# Tuning a minibinder against an HsdR N-terminal domain protein

The target is a type I restriction enzyme HsdR N-terminal domain-containing protein from a Bacteroidales bacterium.

Target sequence: MNNFPALNFPTFDFSLEQHQQQWYIFDIIRKKKILLTPEEWVRQHLIRFLIDYLNYPISLIQVEYGINIKQKQFRIDVAAFSRLSMPLLLCECKAPTIKLSPKTIGQAAMYNLHQQAPYLLITNGLTHYCSHYDGQQWHTLKEIPDFEKIGID

Starting binder: MKEESWKLKYKGKELDVGDVINFMLKLLGADKYKDDPEKFDEKVDNLDLDIFHKLFIKEVKKR

The two are predicted to dock like this:
């Protein structure tokens, strides 16, 4: 079974290590080895893509970003922030075997209502959906935006 | 990246992702669940996608 397939992302030089027949991947944001799952495979590719191809500053990316809603803790898979430290792009990552659906998209959008980031990305590593909130409505994007275009003040 | 990887399809029909988000949030009353997103997730899980799709197409035609 191929749990770590080629994705619809560029390839990257990951630091992989095997311990007791489980693979671990070095996360350059959290600066530690993380258990490599199919979802983590997607997340790590997204992180490297944002940095290497889309110019997102590594210091403005958070992984497993914690939020509190009415005394409950929730986590956002990947969050990128503007240079003013405002939420900019929220990302939800799924394993490549998970088909993205209207339900997946609606659930991801719900957490964004709380954070008010203007951009939302949902990906399983093979398909990617990116949207922009203009203050009234969500609009489809056909690309993940480059930080130089959206990350300013 | 392949261009087709940016298209949301349901039962062979291409859906606009922004329209899906806007309609889903409106249909299920997302504002009522702002402080309890797990309840919203439950409403989404219980949503019949065929019914959603039928209502969605009808809404898009109204524009």
């Amino acid at each position: 079974m191929n749990n770590f397939p080629a994705l619809n992302f560029p390839t990257f030089d990951f630091s992989l290590e095997q311990h007791q027949q489980q693979w671990y991947i070095f996360d350059i944001i959290r600066k530690k080895k993380i258990l490599l799952t199919p979802e983590e495979w997607v997340r790590q590719h997204l992180i490297r893509f944002l940095i290497d191809y889309l110019n997102y500053p590594i210091s403005l990316i958070q992984v497993e970003y914690g939020i509190n809603i009415k005394q409950k803790q929730f986590r956002i898979d990947v969050a990128a922030f503007s240079r003013l430290s405002m939420p900019l792009l929220l990302c939800e990552c799924k394993a490549p075997t998970i088909k993205l659906s209207p339900k997946t998209i609606g659930q991801a959008a719900m957490y964004n209502l709380h954070q008010q980031a203007p951009y939302l990305l949902i990906t399983n590593g093979l398909t990617h959906y990116c949207s922009h909130y203009d203050g009234q409505q969500w609009h489809t994007l056909k690309e993940i935006p480059d930080f130089e275009k959206i990350g300013i003040d | 990246m392949k261009e087709e990887s940016w298209k949301l399809k349901y039962k062979g029909k291409e859906l606009d992702v922004g329209d899906v988000i806007n309609f889903m949030l409106k249909l299920l009353g997302a504002d009522k669940y702002k402080d309890d997103p797990e309840k919203f997730d439950e409403k989404v899980d219980n949503l019949d996608l065929d019914i959603f799709h039928k209502l969605f197409i009808k809404e898009v035609k109204k524009r």

The 63-residue minibinder lays its N-terminal loop along target His128 and Tyr129. Its first helix sits between target Ile105 and Trp138, while its second runs from target Ile69 and Phe74 past Tyr111 to Lys103.

All structures and binding outcomes here are computed, not measured. Each step mutates the incumbent, the best binder so far.

## 1. Trp6Phe and Pro37Ile

When Trp6Phe and Pro37Ile are introduced, predicted binding holds about steady. Binder Phe6 keeps the tryptophan's contacts with target His128 and residues 142–144. Ile37 trades target Phe74 for His114 but retains Ile69, Met110 and Tyr111. The starting design remains the incumbent.

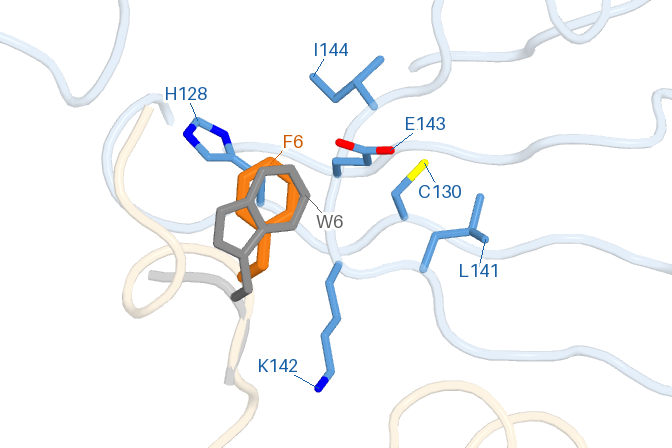
Trp6Phe beside target His128, Cys130 and residues 141–144, with the old side chain gray, the new one orange and the target blue. Throughout, dashed lines are the polar contacts of just the one model drawn; some don't hold up in repeat predictions, and the text doesn't count them.

## 2. Leu25Tyr

Benchmarked against the incumbent, Leu25Tyr ranks higher for predicted binding. In the binder's first helix, leucine reached only target Ala109. Tyrosine adds Gly106, Met110 and Leu113 and hydrogen-bonds to the backbone of Gly106 and Met110. A larger ring with a polar tip apparently suits this helical surface, and it is carried forward.

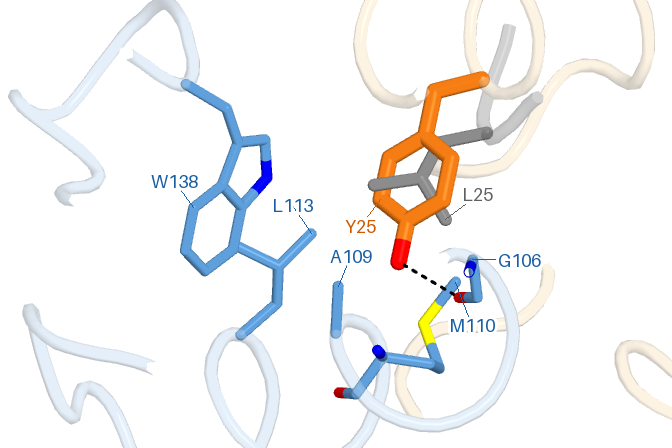
Leu25Tyr with target Gly106, Ala109, Met110, Leu113 and Trp138.

## 3. Pro37Lys and His53Phe

With Pro37Lys and His53Phe, predicted affinity is severely compromised. Binder Pro37 rested against target Ile69, Phe74 and Tyr111, whereas lysine finds no stable partner. Phe53, in the third helix, gains target Pro102 and Lys103, but the binder shifts and its Tyr25 leaves target Gly106.

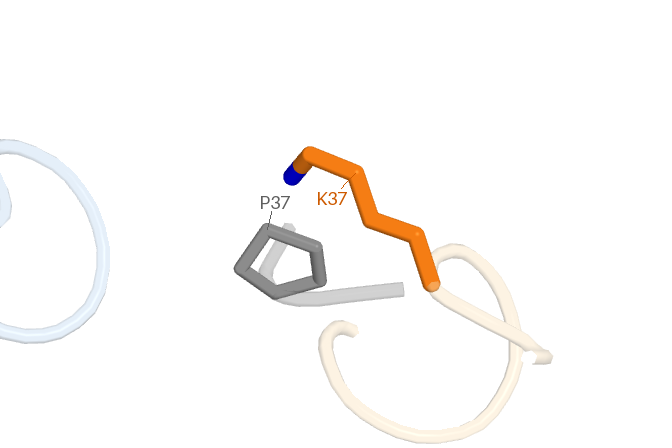
Pro37Lys, with the old binder overlaid on the new pose.

## 4. Trp6Phe and Leu8Phe

The binder bearing Trp6Phe and Leu8Phe is predicted to engage the target more tightly than the incumbent. Phe6 preserves the tryptophan's packing, though not its hydrogen bond to the target Lys142 backbone. Phe8 keeps target Pro102 and Ile105 and exchanges Tyr129 for Ser101. Two rings plausibly suit this largely nonpolar stretch; their contributions are not separated, and both are kept.

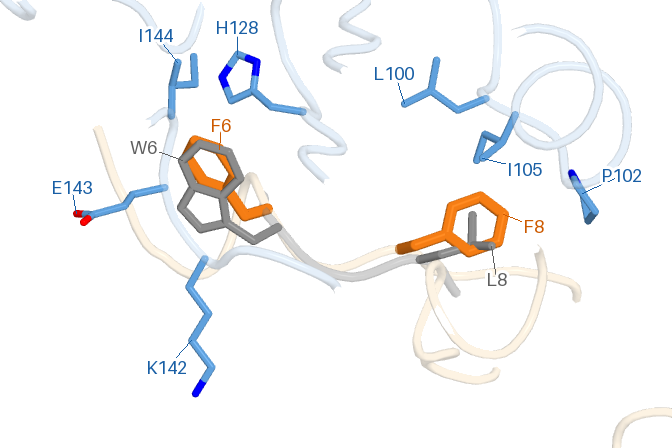
Trp6Phe and Leu8Phe with target Leu100, Pro102, Ile105, His128 and residues 142–144.

## 5. Pro37Lys and His53Phe

Under Pro37Lys and His53Phe, now on the new incumbent, the modelled interface becomes much weaker. Phe53 again reaches target Pro102 and Lys103, but Lys37 abandons Ile69, Met110, Tyr111 and His114. Nearby, binder Asp41 loses target Tyr111, suggesting that the second helix loosens.

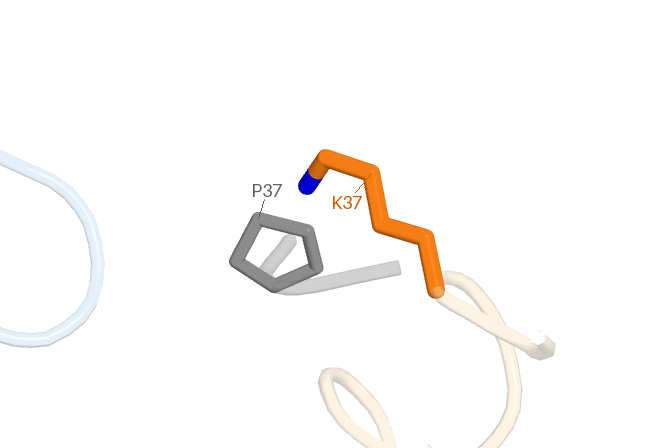
Pro37Lys, with the earlier binder superposed on the new pose.

## 6. Val17Gly and Pro37Lys

When Val17Gly and Pro37Lys go in, predicted binding declines sharply. At the start of the first helix, glycine gives up valine's packing against target Ile105 and Tyr129, and its backbone hydrogen bond moves from Thr140 to Tyr129. Lys37 only grazes target His114, and the pose shifts.

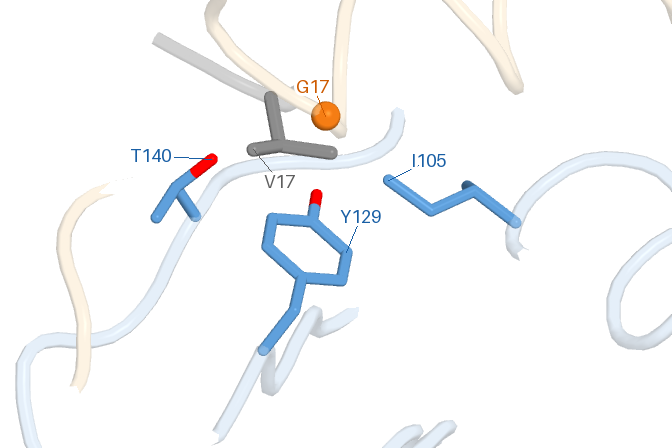
Val17Gly with target Ile105, Tyr129 and Thr140.

## 7. Val17Ile and Val44His

Against the incumbent, the Val17Ile and Val44His variant ranks far lower for predicted binding. Ile17 adds packing with target Cys130, Ser131 and Thr140, while His44, in the second helix, leaves Lys103 and Gln107 for Met110. The binder moves, perhaps because one or both larger side chains crowd the interface.

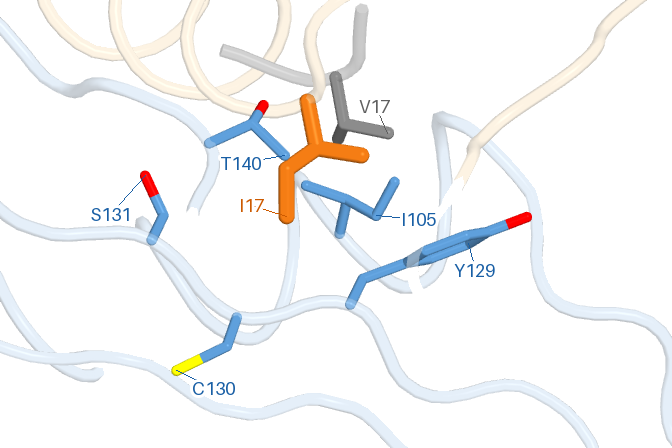
Val17Ile with target Ile105, Tyr129, Cys130, Ser131 and Thr140.

## 8. Lys34Ser

For Lys34Ser, predicted affinity is heavily compromised. This binder loop lysine only brushed target Met110 and His114, and serine holds no lasting contact. The pose shifts and binder Tyr25 loses its hydrogen bond to target Gly106. Lysine's slight contacts do not explain so large an effect.

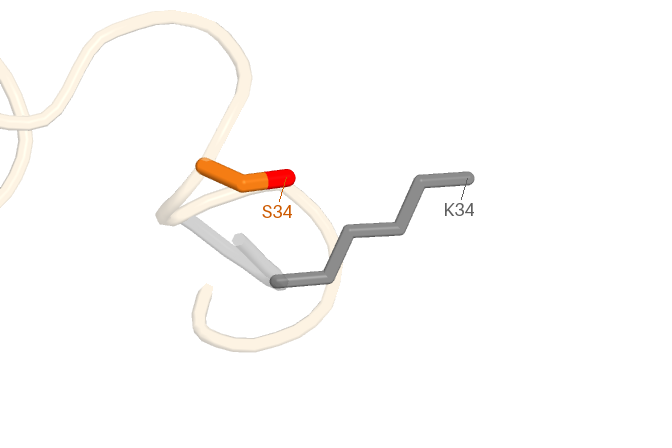
Lys34Ser, with the old binder overlaid on the new pose.

## 9. Val17Gly and His53Phe

The binder bearing Val17Gly and His53Phe is expected to bind more tightly than the incumbent. Gly17 hydrogen-bonds through its backbone to both target Tyr129 and Thr140, while binder Val20 gains target Ile105 and binder Met24 gains Gly106. Removing the side chain may let the helix settle closer. Phe53, like the histidine, makes no stable target contact, though an indirect contribution is possible.

Both are carried forward. Each accompanied Pro37Lys earlier, so that lysine is the likely cause of those losses.

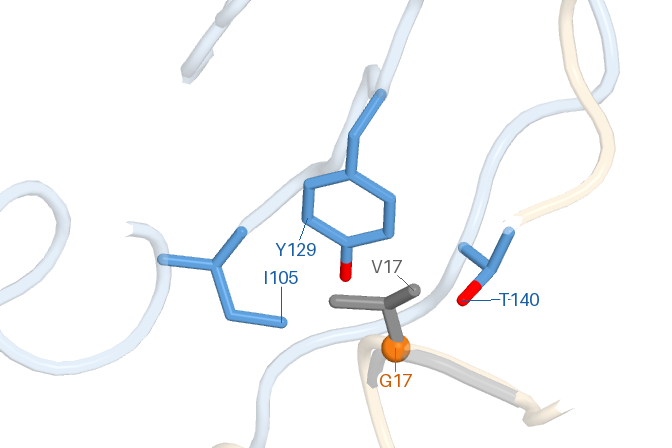
Val17Gly beside target Ile105, Tyr129 and Thr140.

## 10. Asp36Gly and Glu38Arg

Under Asp36Gly and Glu38Arg, the predicted interface weakens greatly. Binder Asp36 and Glu38 formed salt bridges with target Lys70 and Lys72, respectively. Neither replacement keeps a steady contact, and the pose changes. Removing two acids and adding a positive charge probably mismatches this basic patch.

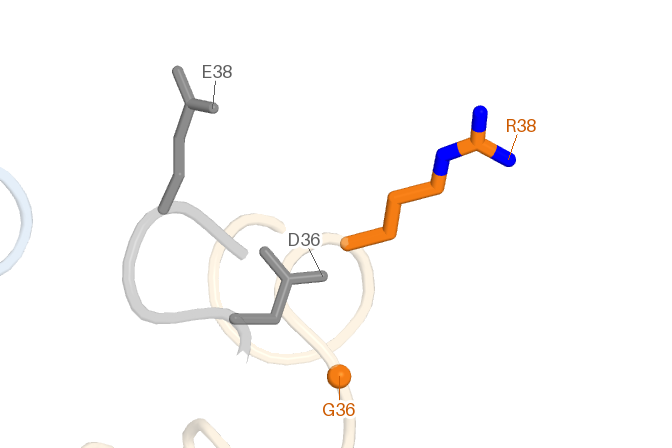
Asp36Gly and Glu38Arg, with the old binder overlaid on the new pose.

## 11. Phe8Met and Asn22Asp

When Phe8Met and Asn22Asp are introduced, predicted binding falls steeply. Met8 retains target Pro102 and Ile105 but loses Leu100 and Ser101. Asp22 keeps asparagine's hydrogen bond to the target Trp138 backbone but no longer packs against that residue. Either loss of packing could be responsible.

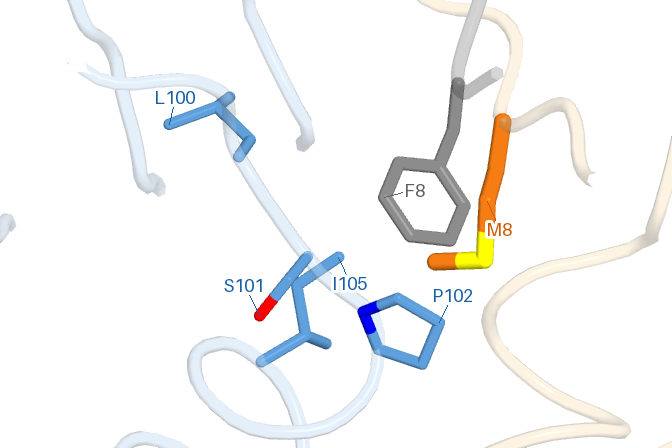
Phe8Met with target Leu100, Ser101, Pro102 and Ile105.

## 12. Lys9Gln and Asp16Ile

Beside the incumbent, the Lys9Gln and Asp16Ile variant ranks much lower for computed binding. Gln9 loses only a glancing contact with target Leu100. Ile16 cannot make aspartate's side-chain hydrogen bond to target Thr140, plausibly the costlier change. Binder Ser5 also loses its backbone pairing with target His128.

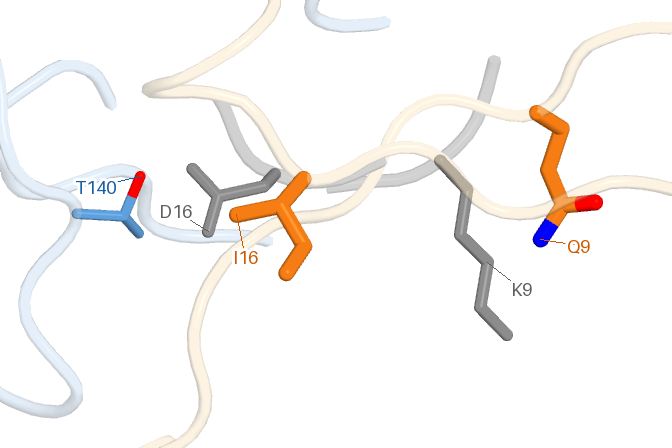
Lys9Gln and Asp16Ile with target Thr140.

## 13. Lys34Tyr and Phe40Ile

With Lys34Tyr and Phe40Ile, expected affinity is badly compromised. Tyr34 replaces lysine's light contacts with packing on target Gln116 and Tyr133 and a backbone hydrogen bond to Gln116. Ile40 leaves target Met110 for Leu113. The binder shifts and its Tyr25 loses both hydrogen bonds, which may outweigh the new contacts.

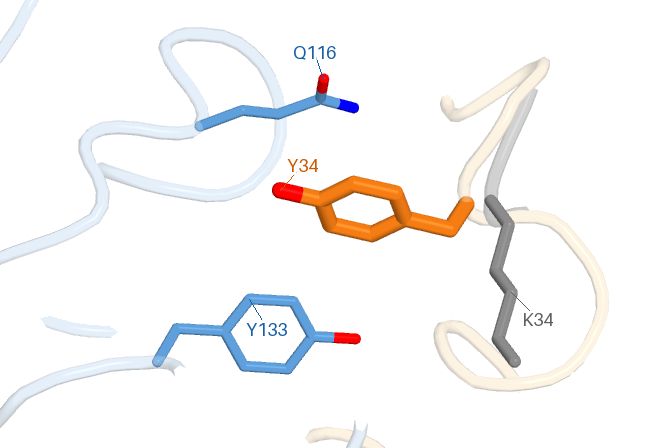
Lys34Tyr with target Gln116 and Tyr133, the old binder overlaid on the new pose.

## 14. Asn22Leu

The binder bearing Asn22Leu is predicted to bind far less tightly than the incumbent. Asparagine lay against target Gln137 and Trp138 and hydrogen-bonded to the Trp138 backbone. Leucine's side chain cannot form that bond, a plausible cause, but the variant cannot be placed reliably, so its contacts are unknown.

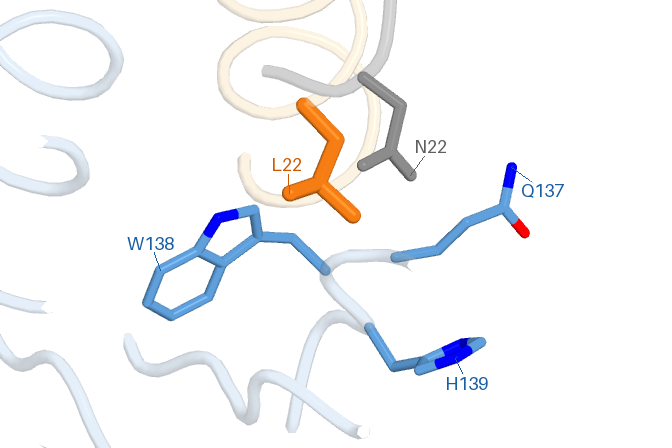
Asn22Leu, overlaid on the earlier design's pose, with target Gln137, Trp138 and His139.

## 15. Pro37Val and Glu38Ile

Under Pro37Val and Glu38Ile, the modelled interface becomes far weaker. Val37 keeps most of proline's partners, losing target His114. Ile38 still lies against target Lys72 and Phe74 but cannot form the salt bridge. Since isoleucine at 37 seemed tolerated in step 1, the missing charge is the likelier cause.

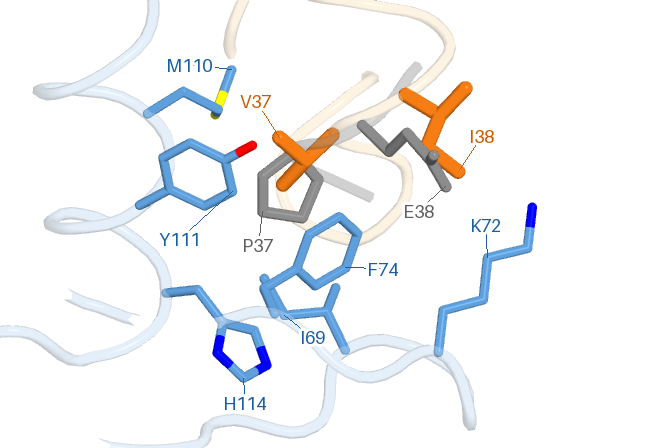
Pro37Val and Glu38Ile with target Ile69, Lys72, Phe74, Met110, Tyr111 and His114.

## 16. Tyr33Ser and Phe40Gln

When Tyr33Ser and Phe40Gln are introduced, predicted binding drops sharply. Ser33 loses tyrosine's faint touch on target Met110, and Gln40 moves from Met110 to Leu113. The pose shifts, separating binder Tyr25 from target Gly106. The rings may help seat the binder around Met110, though neither is tested alone.

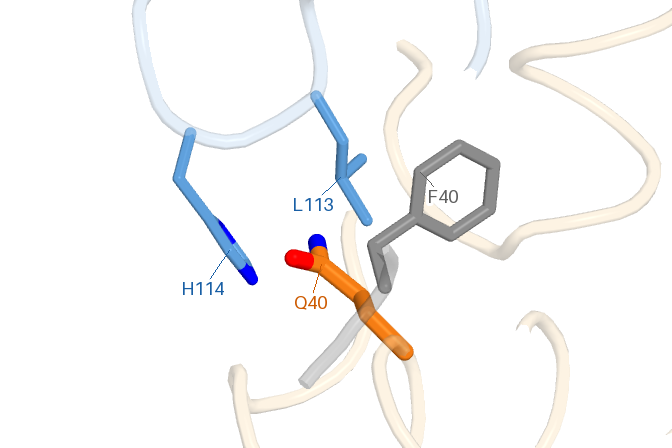
Phe40Gln with target Leu113 and His114, the old binder overlaid on the new pose.

## What the target wants

The best design comes from step 9 and carries Trp6Phe, Leu8Phe, Val17Gly, Leu25Tyr and His53Phe. It is predicted to bind far better than the start, with a confidently modelled interface.

Final binder: MKEESFKFKYKGKELDGGDVINFMYKLLGADKYKDDPEKFDEKVDNLDLDIFFKLFIKEVKKR

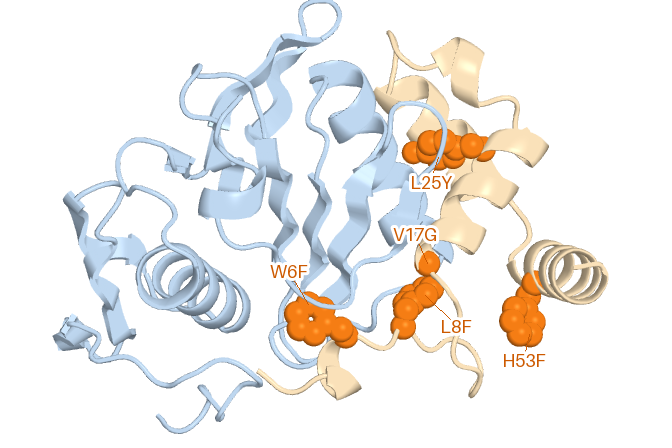
The final complex, with the target pale blue, the binder pale orange and the mutated side chains as orange spheres.

The predictions favor aromatic packing: binder Phe6 against target His128, Phe8 against Pro102 and Ile105, Phe40 against Met110, and Tyr25 bonded to the backbone of Gly106 and Met110. They favor small side chains elsewhere, with binder Gly17 (alongside Phe53) at target Tyr129 and Thr140, Pro37 at Ile69 and Tyr111, and Val44 at Lys103 and Gln107.

The preferred polar anchors are binder Asp16 to target Thr140, Asn22 to the Trp138 backbone, and acids at 36 and 38 facing Lys70 and Lys72. The predictions argue against lysine at binder position 37, nonpolar replacements for those anchors, and serine in place of Lys34. Of all these preferences, only those at binder positions 22, 25 and 34 rest on single mutations; the others are inferred from pairs.